Fitting a helical minibinder to a bacterial esterase

A protein surface that mixes hydrophobic and charged side chains poses a double problem. A binder must cover the nonpolar patches closely enough to displace water, yet avoid burying a charge without a partner. The target here, a bacterial esterase/deacetylase, offered such a surface, with leucines lying among acidic residues and arginines. The binder was a helical protein of 65 residues. All structures and effects on binding described here were computed, and none was tested by experiment.

Target sequence: MTWPAEAPLMSPPQRLRAGLLRGCLRLLFRGLVRPPMPVALQRGVLRGLSLATLGAGGVVRERRSLAGVPCEWLWPRGVEARRRVLYLHGGAYLIGSPATHRAITTHLARRCAAEVCAVDYRRAPEHPFPAARDDALAVYLALLEAGHSPRRLLLAGDSAGGHLALSLALELKACGLPLPAGLLLFSPWTDLGCQRLHTPAAGDPLLSRAWLESAVRLLLPADAEPGSAALSPLHADLAGLPPLLVQVGEDELLRDDSLRLAQRAGEQGVAVRLQRYAGCWHVFQAHAGVLASADRALDEAAAFVVECSAEGDRCRTS

Starting binder sequence: PKKFYDMMRRSRKLLKKVKRFLNNRRRRRRRRRRRDDDDDDDDDEDDERRFRKLLDFIKEYRRRF

Backbone model:
């Protein structure tokens, strides 16, 4: 089943708010988070901008390593978490951290009644491919060994973190290891070759092709093929992946990464739900509490997480 | 293609070691359940020790690569 092309339209007050926010992001993010700005400064810009985002209240946070990988753990205060979300933040594998994505992770913890493990994975250029994948794998395996059921475990990620979540799931599948109950993907980057970037009429206030291509050059050695099946989940064998929820804004360069992923996954028998949000841009869920569309998207994400973790064992293998 | 190939080869070796460990642990746990064995606490300690060794290997691998 395919989702409608667009979610319900924004109200006029919401369109004005979105327009103002889009303008600010275009100036402060897209203007600065790009070559030739040094990656360390790009990290500072994202950290500063993240301070303006709104997290959910009533969520406890604790920094605690797992399998030697630094993690930020989040759970709703006074609520028994019955499921877990392993969260992999975006930032083109160059920037971002658990701290920069707290608007999303606190809302996931609260709305899903879940313990969220946000992985502070190693990033390029200091630690190129496959460092981030190895860190995510180490954390995932440690959760399984600690007795956490994969039937109540979700992988989630935005942008490059969506790429990482998909890549991890594909490696688990290829190795015959237990798969999670589902994947929650916000604006996932599924083709590192950047072959068919969408050009929205309103522009993408965050991403540029130049930035994505510079990130690929810092992540991979020069002799790698970024668009290969080994490095781009869009082109991999997707059959047997657990259910996917893919959310994407209509006004982003990576829109077609999501559309193509959903089409290929569906053709290969994967349960996939694609949700397209008009008037929204890359990882708009970070604007929870400001944009009604972000709150609606996070409610849909929470429903998906609860549904997947309630279904029991559908991924048993011999 | 030498640098990328070497990276992929090392990555695959890590994954094979992980897969072998989990398969062996699953076999040991199935045998214990069938035996109704009073030594279950000792077997659990051995499995924990082996898992800690696997995690130590992964930590050292991460440090080097």
């Amino acid at each position: 089943m395919t989702w409608p092309a667009e979610a319900p339209l924004m109200s006029p007050p919401q369109r004005l708010r979105a327009g103002l926010l889009r303008g600010c992001l275009r100036l402060l993010f897209r203007g600065l988070v790009r070559p030739p700005m040094p990656v360390a400064l790009q990290r500072g810009v994202l950290r500063g901008l993240s301070l303006a985002t709104l997290g959910a209240g009533g969520v406890v946070r604790e920094r605690r390593s797992l399998a030697g990988v630094p993690c930020e753990w989040l759970w709703p205060r006074g609520v028994e978490a019955r499921r877990r979300v392993l969260y992999l933040h975006g930032g083109a594998y160059l920037i971002g951290s658990p701290a920069t994505h707290r608007a999303i992770t606190t809302h996931l913890a609260r709305r899903c009644a879940a313990e969220v493990c946000a992985v502070d994975y190693r990033r390029a250029p200091e630690h190129p491919f496959p460092a981030a994948r190895d860190d995510a794998l180490a954390v995932y395996l440690a959760l399984l060994e600690a007795g956490h059921s994969p039937r109540r475990l979700l992988l989630a990620g935005d942008s490059a973190g969506g790429h990482l979540a998909l890549s991890l799931a594909l490696e688990l599948k290829a190795c015959g290891l237990p798969l999670p109950a589902g994947l929650l993907l916000f604006s996932p980057w599924t083709d590192l070759g950047c072959q068919r970037l969408h050009t929205p009429a309103a522009g993408d206030p965050l991403l540029s092709r130049a930035w994505l291509e510079s990130a690929v050059r810092l992540l991979l050695p020069a002799d790698a093929e970024p668009g290969s099946a080994a490095l781009s989940p869009l082109h991999a064998d997707l059959a047997g992946l657990p259910p996917l929820l893919v959310q994407v804004g209509e006004d982003e360069l990576l829109r077609d990464d999501s559309l193509r992923l959903a089409q290929r996954a569906g053709e290969q028998g994967v349960a996939v739900r694609l949700q397209r949000y008009a008037g929204c841009w890359h990882v708009f869920q970070a604007h929870a509490g400001v944009l009604a569309s972000a709150d609606r998207a996070l409610d849909e994400a929470a429903a998906f997480v609860v549904e997947c973790s309630a279904e029991g064992d559908r991924c048993r293998t011999s | 293609p030498k640098k990328f190939y070497d990276m992929m080869r090392r990555s695959r070796k890590l994954l094979k070691k992980v897969k072998r460990f989990l398969n062996n642990r699953r076999r040991r746990r199935r045998r214990r359940r069938r035996r109704d064995d009073d030594d279950d606490d000792d077997d659990d300690e051995d499995d924990e020790r082996r898992f800690r060794k696997l995690l130590d290997f992964i930590k050292e691998y991460r440090r080097r690569f």

The first mutant, F4Y/L22A, changed two positions in the binder's first helix. Neither old residue had contacts that could be assigned, because the starting design could not be placed reliably on the target. The pair was predicted to improve binding and was kept. Y4 lay against target P221, D223, A224 and L231, with a backbone hydrogen bond to D223, while A22 rested on target L177. Tyrosine may have suited a partly polar loop surface, and alanine may have let the helix approach more closely, but their contributions could not be separated.

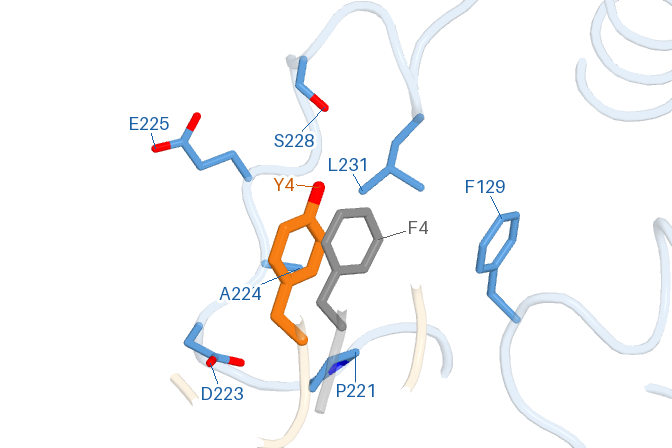
F4Y near target P221, D223, A224 and L231, with the old side chain in gray, the new one in orange and target residues in blue. Throughout, dashed lines are the polar contacts of just the one model drawn; the description keeps to bonds found in a majority of the models.

S11I replaced a serine in the first helix that lay against target P130 and hydrogen-bonded to target R133. Predicted affinity decreased sharply, and serine was retained. The mutant had no dependable binding position. Isoleucine is larger and lacks a hydroxyl, so either crowding or the loss of a polar partner for the arginine could have been responsible.

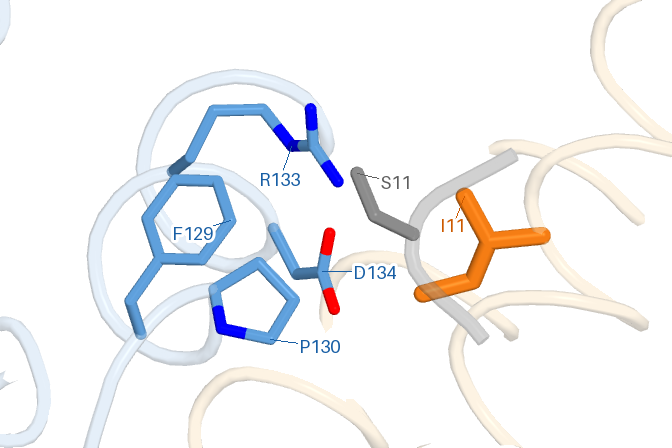
S11I laid onto the earlier design's pose, beside target P130, R133 and D134.

S11T made a more conservative change to the same serine beside target P130 and R133. It came out far behind the best design so far in the prediction, again without a reliable placement. Since threonine has a hydroxyl, that group alone was evidently insufficient. Both threonine and isoleucine branch at the beta carbon, which suggested that bulk near the backbone crowded the interface or disturbed the helix.

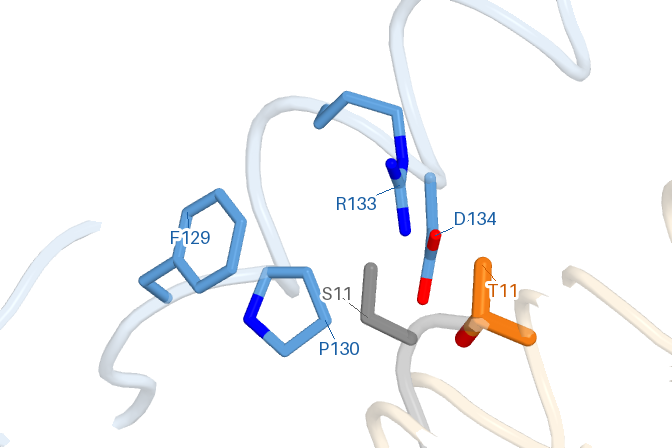
S11T superimposed on the earlier design's pose, with target P130, R133 and D134.

L54I altered a leucine in the second helix that only grazed target L141. The mutation was predicted to weaken binding greatly and was discarded. No trustworthy complex emerged, and so slight a contact did not explain the loss. Isoleucine is less favorable in helices than leucine and has a different shape, so the cause may have lain within the binder's own fold.

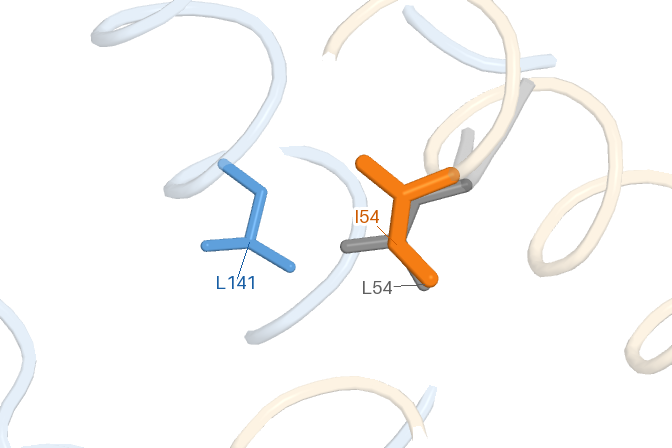
L54I beside target L141.

R62W replaced an arginine near the end of the second helix. On the target, it formed a salt bridge with D135, touched V69 and made hydrogen bonds involving backbone atoms with G68 and R122, although it also lay near the positive charge of R122. Predicted binding was much weaker, so arginine stayed. The mutant could not be positioned with confidence, plausibly because a bulky, neutral ring could not reproduce this polar network.

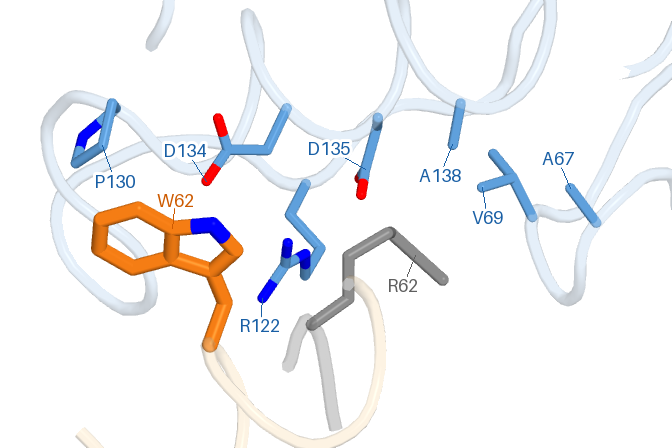
R62W among target V69, R122, D134 and D135.

P1G changed the binder's first residue, which brushed target D223. Predicted affinity was essentially unchanged, and proline was kept. Glycine made a backbone hydrogen bond to D223, but such a bond at a flexible chain end probably offered little advantage over one to water.

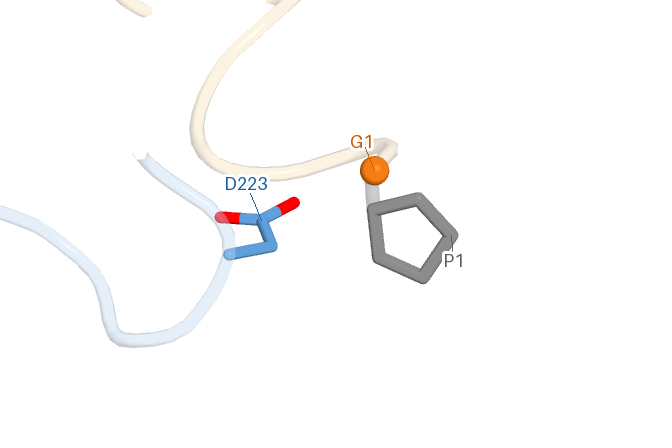
P1G next to target D223.

K3S/V18I/D43R combined three mutations. Binder K3, just before the first helix, lightly touched target P221 and D223; V18, within that helix, lay against target C175; and D43, in the second helix, had no lasting contact. The mutant came out ahead in the prediction and became the best design so far. I18 reached target L137 as well as C175, whereas S3 kept the same faint contacts and R43 made none that persisted. Binder L14 lost its contact with target D134. Fuller hydrophobic packing by isoleucine was a plausible cause, although the two changes in charge could also have contributed.

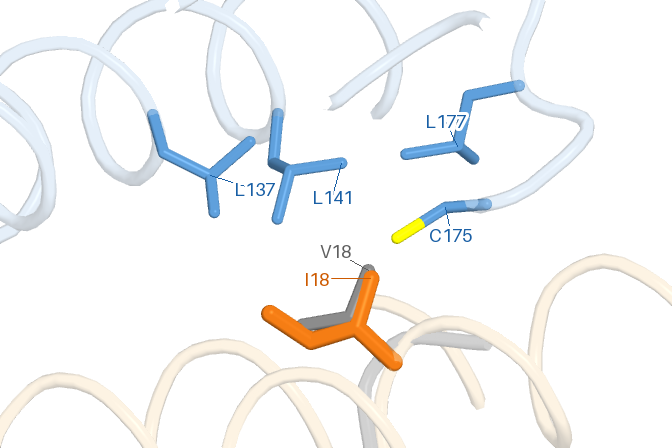
V18I with target L137, L141, C175 and L177.

F51Y added a hydroxyl to a ring in the second helix that rested on target L144 and E145. It was predicted to impair binding and was not adopted. Y51 kept those neighbors and added target L141, while binder I18 gained target L177. The additional contacts did not explain the decline, though there may have been a cost to removing water from a hydroxyl among leucines.

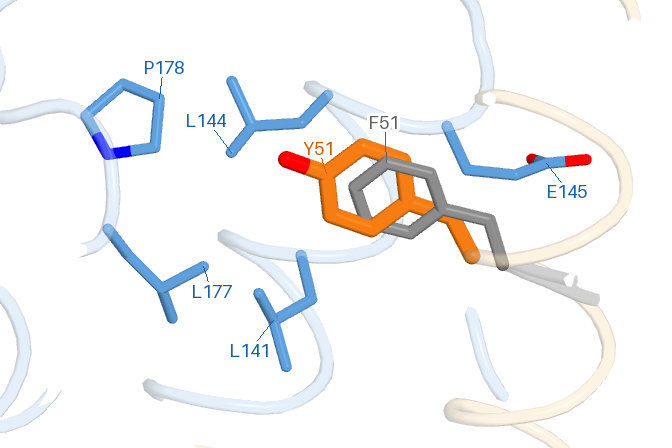
F51Y near target L141, L144 and E145.

E48D/F51Y/Y61I joined that mutation, beside target L144 and E145, to two others in the second helix. Binder E48 had marginal contact with target E145, as did binder Y61 with target D134. Predicted affinity decreased steeply, and all three were dropped. The binder no longer had a well-defined position. Because F51Y alone had cost less, E48D, Y61I or the combination probably added to the damage.

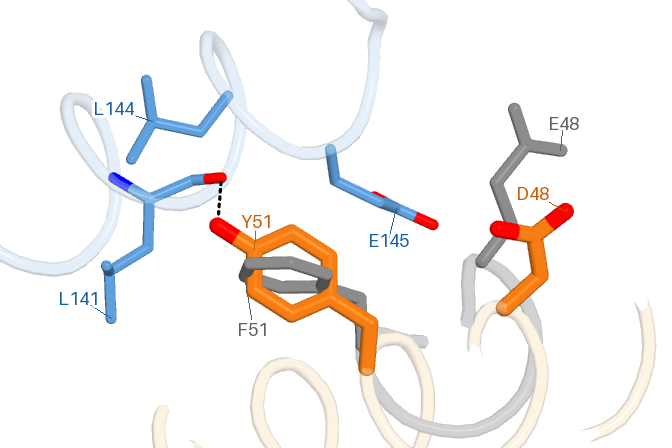
F51Y and E48D with target L141, L144 and E145.

Y61N changed only the tyrosine that skimmed target D134. Predicted binding was far weaker, and tyrosine remained. N61 still touched D134 lightly, but the first helix's contacts shifted: binder M7 exchanged target P130 for L220, binder S11 settled against P130, and binder L14 regained target D134. These distant changes suggested that the large ring helped to set the arrangement of the two helices.

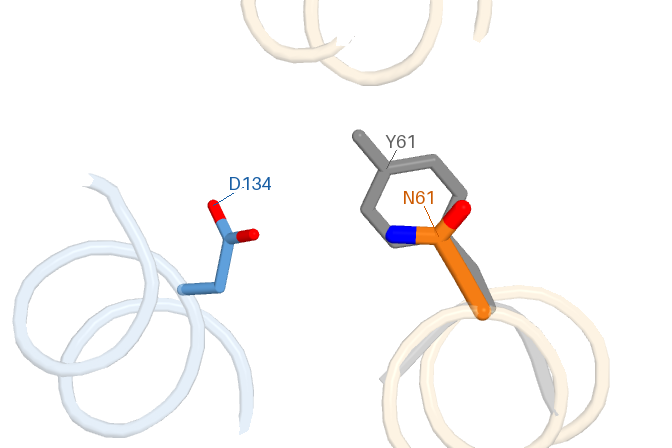
Y61N beside target D134.

K19R/F51Y/Y61F replaced a first-helix lysine lying against target C175, the phenylalanine on target L144 and E145, and the tyrosine near target D134. This mutant came out far behind in the prediction and was set aside. Without a credible bound structure, its new contacts could not be assessed. F51Y had been unfavorable alone, but the larger loss could not be assigned to any one mutation.

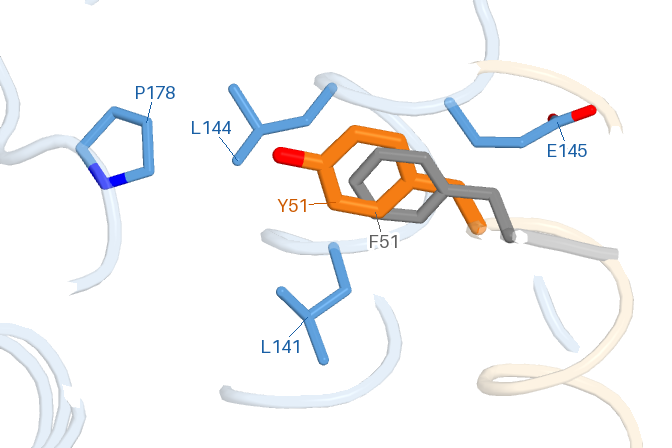
F51Y among target L141, L144, E145 and P178.

L15R put a charge in the first helix, where leucine had lain against target R133 and E171. It was predicted to strengthen binding and was carried forward. R15 formed a salt bridge with E171 and lay along target A174 and C175, and binder I18 gained contact with target L177. Arginine can pack with its hydrocarbon stem while pairing its tip with a carboxylate. Those benefits apparently outweighed its closeness to the positive charge of target R133.

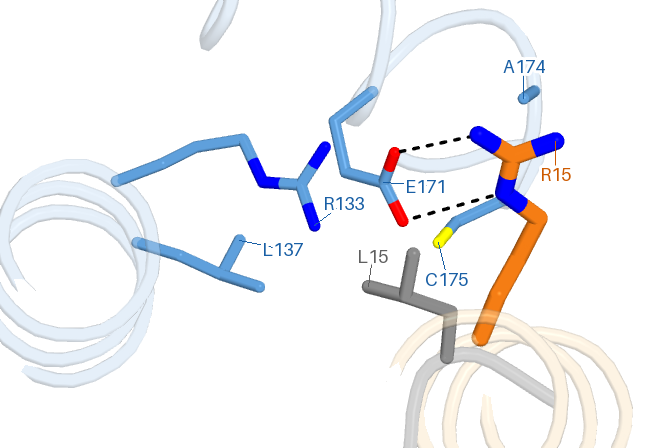
L15R with target R133, E171, A174 and C175.

K19R, now made alone, exchanged the lysine on target C175 for another basic residue. Predicted binding stayed about level, so lysine was retained. R19 preserved the contact and added a hydrogen bond to the backbone of target A174, while binder E48 no longer lay near the like charge of target E145. Either long, positive side chain seemed adequate here.

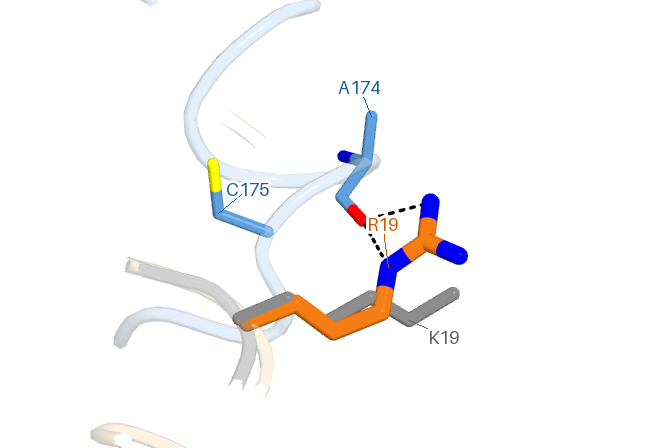
K19R beside target A174 and C175.

Y5K replaced a first-helix tyrosine that scarcely reached target D223. Predicted affinity increased, making this the best design so far. K5 also made only glancing contact with D223, and binder S11 lost its hydrogen bond to target R133, so direct contacts did not account for the gain. Longer-range attraction between lysine and the acidic target loop was one possibility.

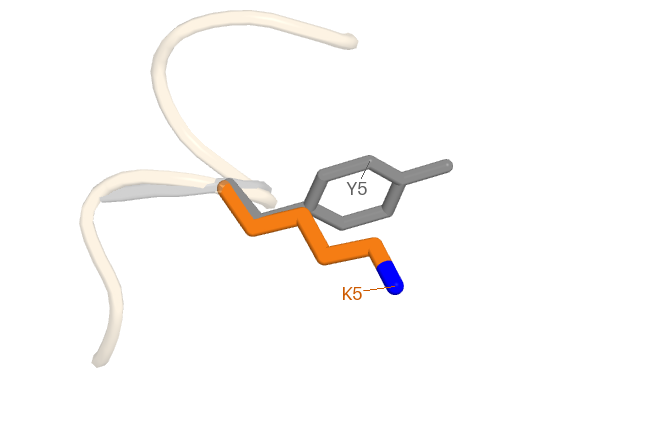
Y5K, with no target residue close enough to be drawn.

S11Q/L54I altered both helices. At this stage S11 only lightly touched target P130 and R133, and L54 did the same with target L141. The pair was predicted to impair binding severely and was rejected. Q11 lay against P130 and hydrogen-bonded to target R133 and D134, while I54 grazed target L141 and L177. Binder F51, R52 and L55 acquired contacts, but I18 lost target L137 and L55 lost target L141. The new hydrogen bonds may have failed to offset disturbed hydrophobic packing. Since L54I had been very damaging alone, the effect of glutamine remained uncertain.

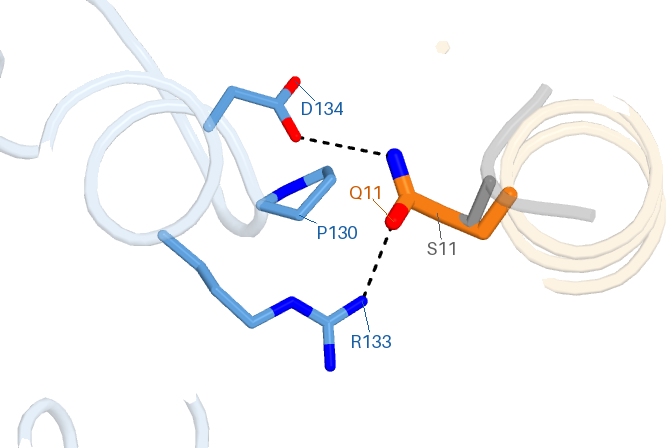
S11Q near target P130, R133 and D134.

K13E/L54I reversed the charge of a first-helix lysine with no persistent target contact and again changed the leucine bordering target L141. Predicted binding was much weaker, and neither mutation was kept. E13 made no stable contact, and I54 brushed target L141 and L177. Binder S11 recovered its hydrogen bond to target R133, and binder R52 and L55 gained packing, but I18 again lost target L137. L54I was the likelier cause, given its effect alone, although a contribution from K13E could not be excluded.

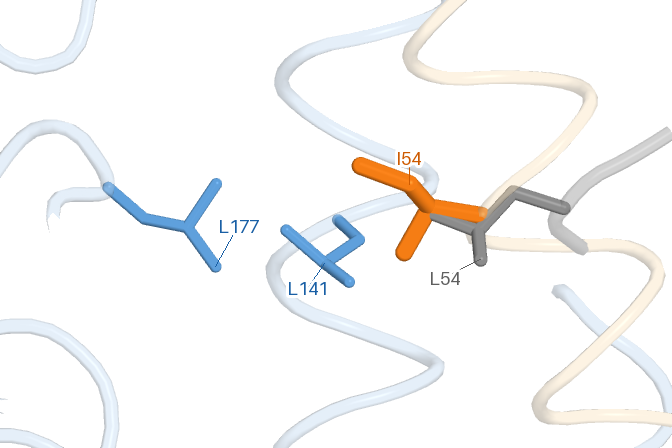
L54I with target L141 and L177.

The best design overall carried K3S/F4Y/Y5K/L15R/V18I/L22A/D43R. Its predicted binding was far stronger than that of the starting design, and its interface was modeled with confidence.

Final binder sequence: PKSYKDMMRRSRKLRKKIKRFANNRRRRRRRRRRRDDDDDDDRDEDDERRFRKLLDFIKEYRRRF

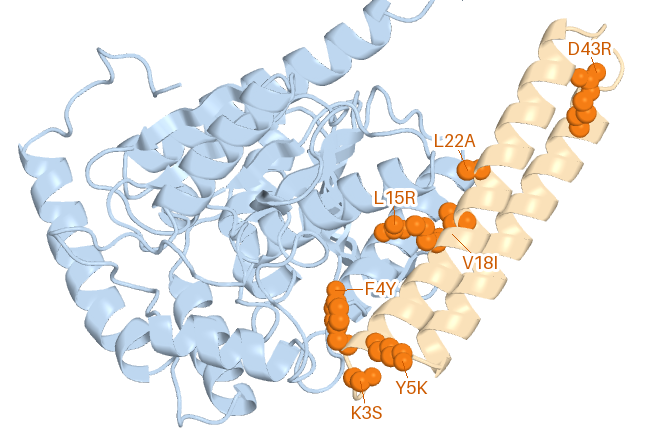
The final complex, with the target in pale blue, the binder in pale orange and side chains that differ from the start as orange spheres.

The predictions favored a binder that covered the target's hydrophobic patch of L137, L141, L144, C175 and L177 with nonpolar side chains: isoleucine at 18, a small alanine at 22, phenylalanine at 51 and leucine at 55. Near the amino terminus, binder Y4 lay on target D223, A224 and L231, and binder M7 on target P130 and P221. Arginines at 15, 52 and 62 paired with target E171, E145 and D135, respectively. Among these positions, single mutations supported the choices at 15, 51 and 62, while the rest relied on combined mutations or modeled contacts. Lysine was preferred to tyrosine at 5, and either lysine or arginine served at 19.

The predictions disfavored beta-branched residues in place of binder S11 or L54, a hydroxyl on F51, tryptophan in place of R62 and asparagine in place of Y61. They thus favored preserving several residues that hardly touched the target, and rewarded well-matched charges and nonpolar packing more consistently than additional hydrogen bonds.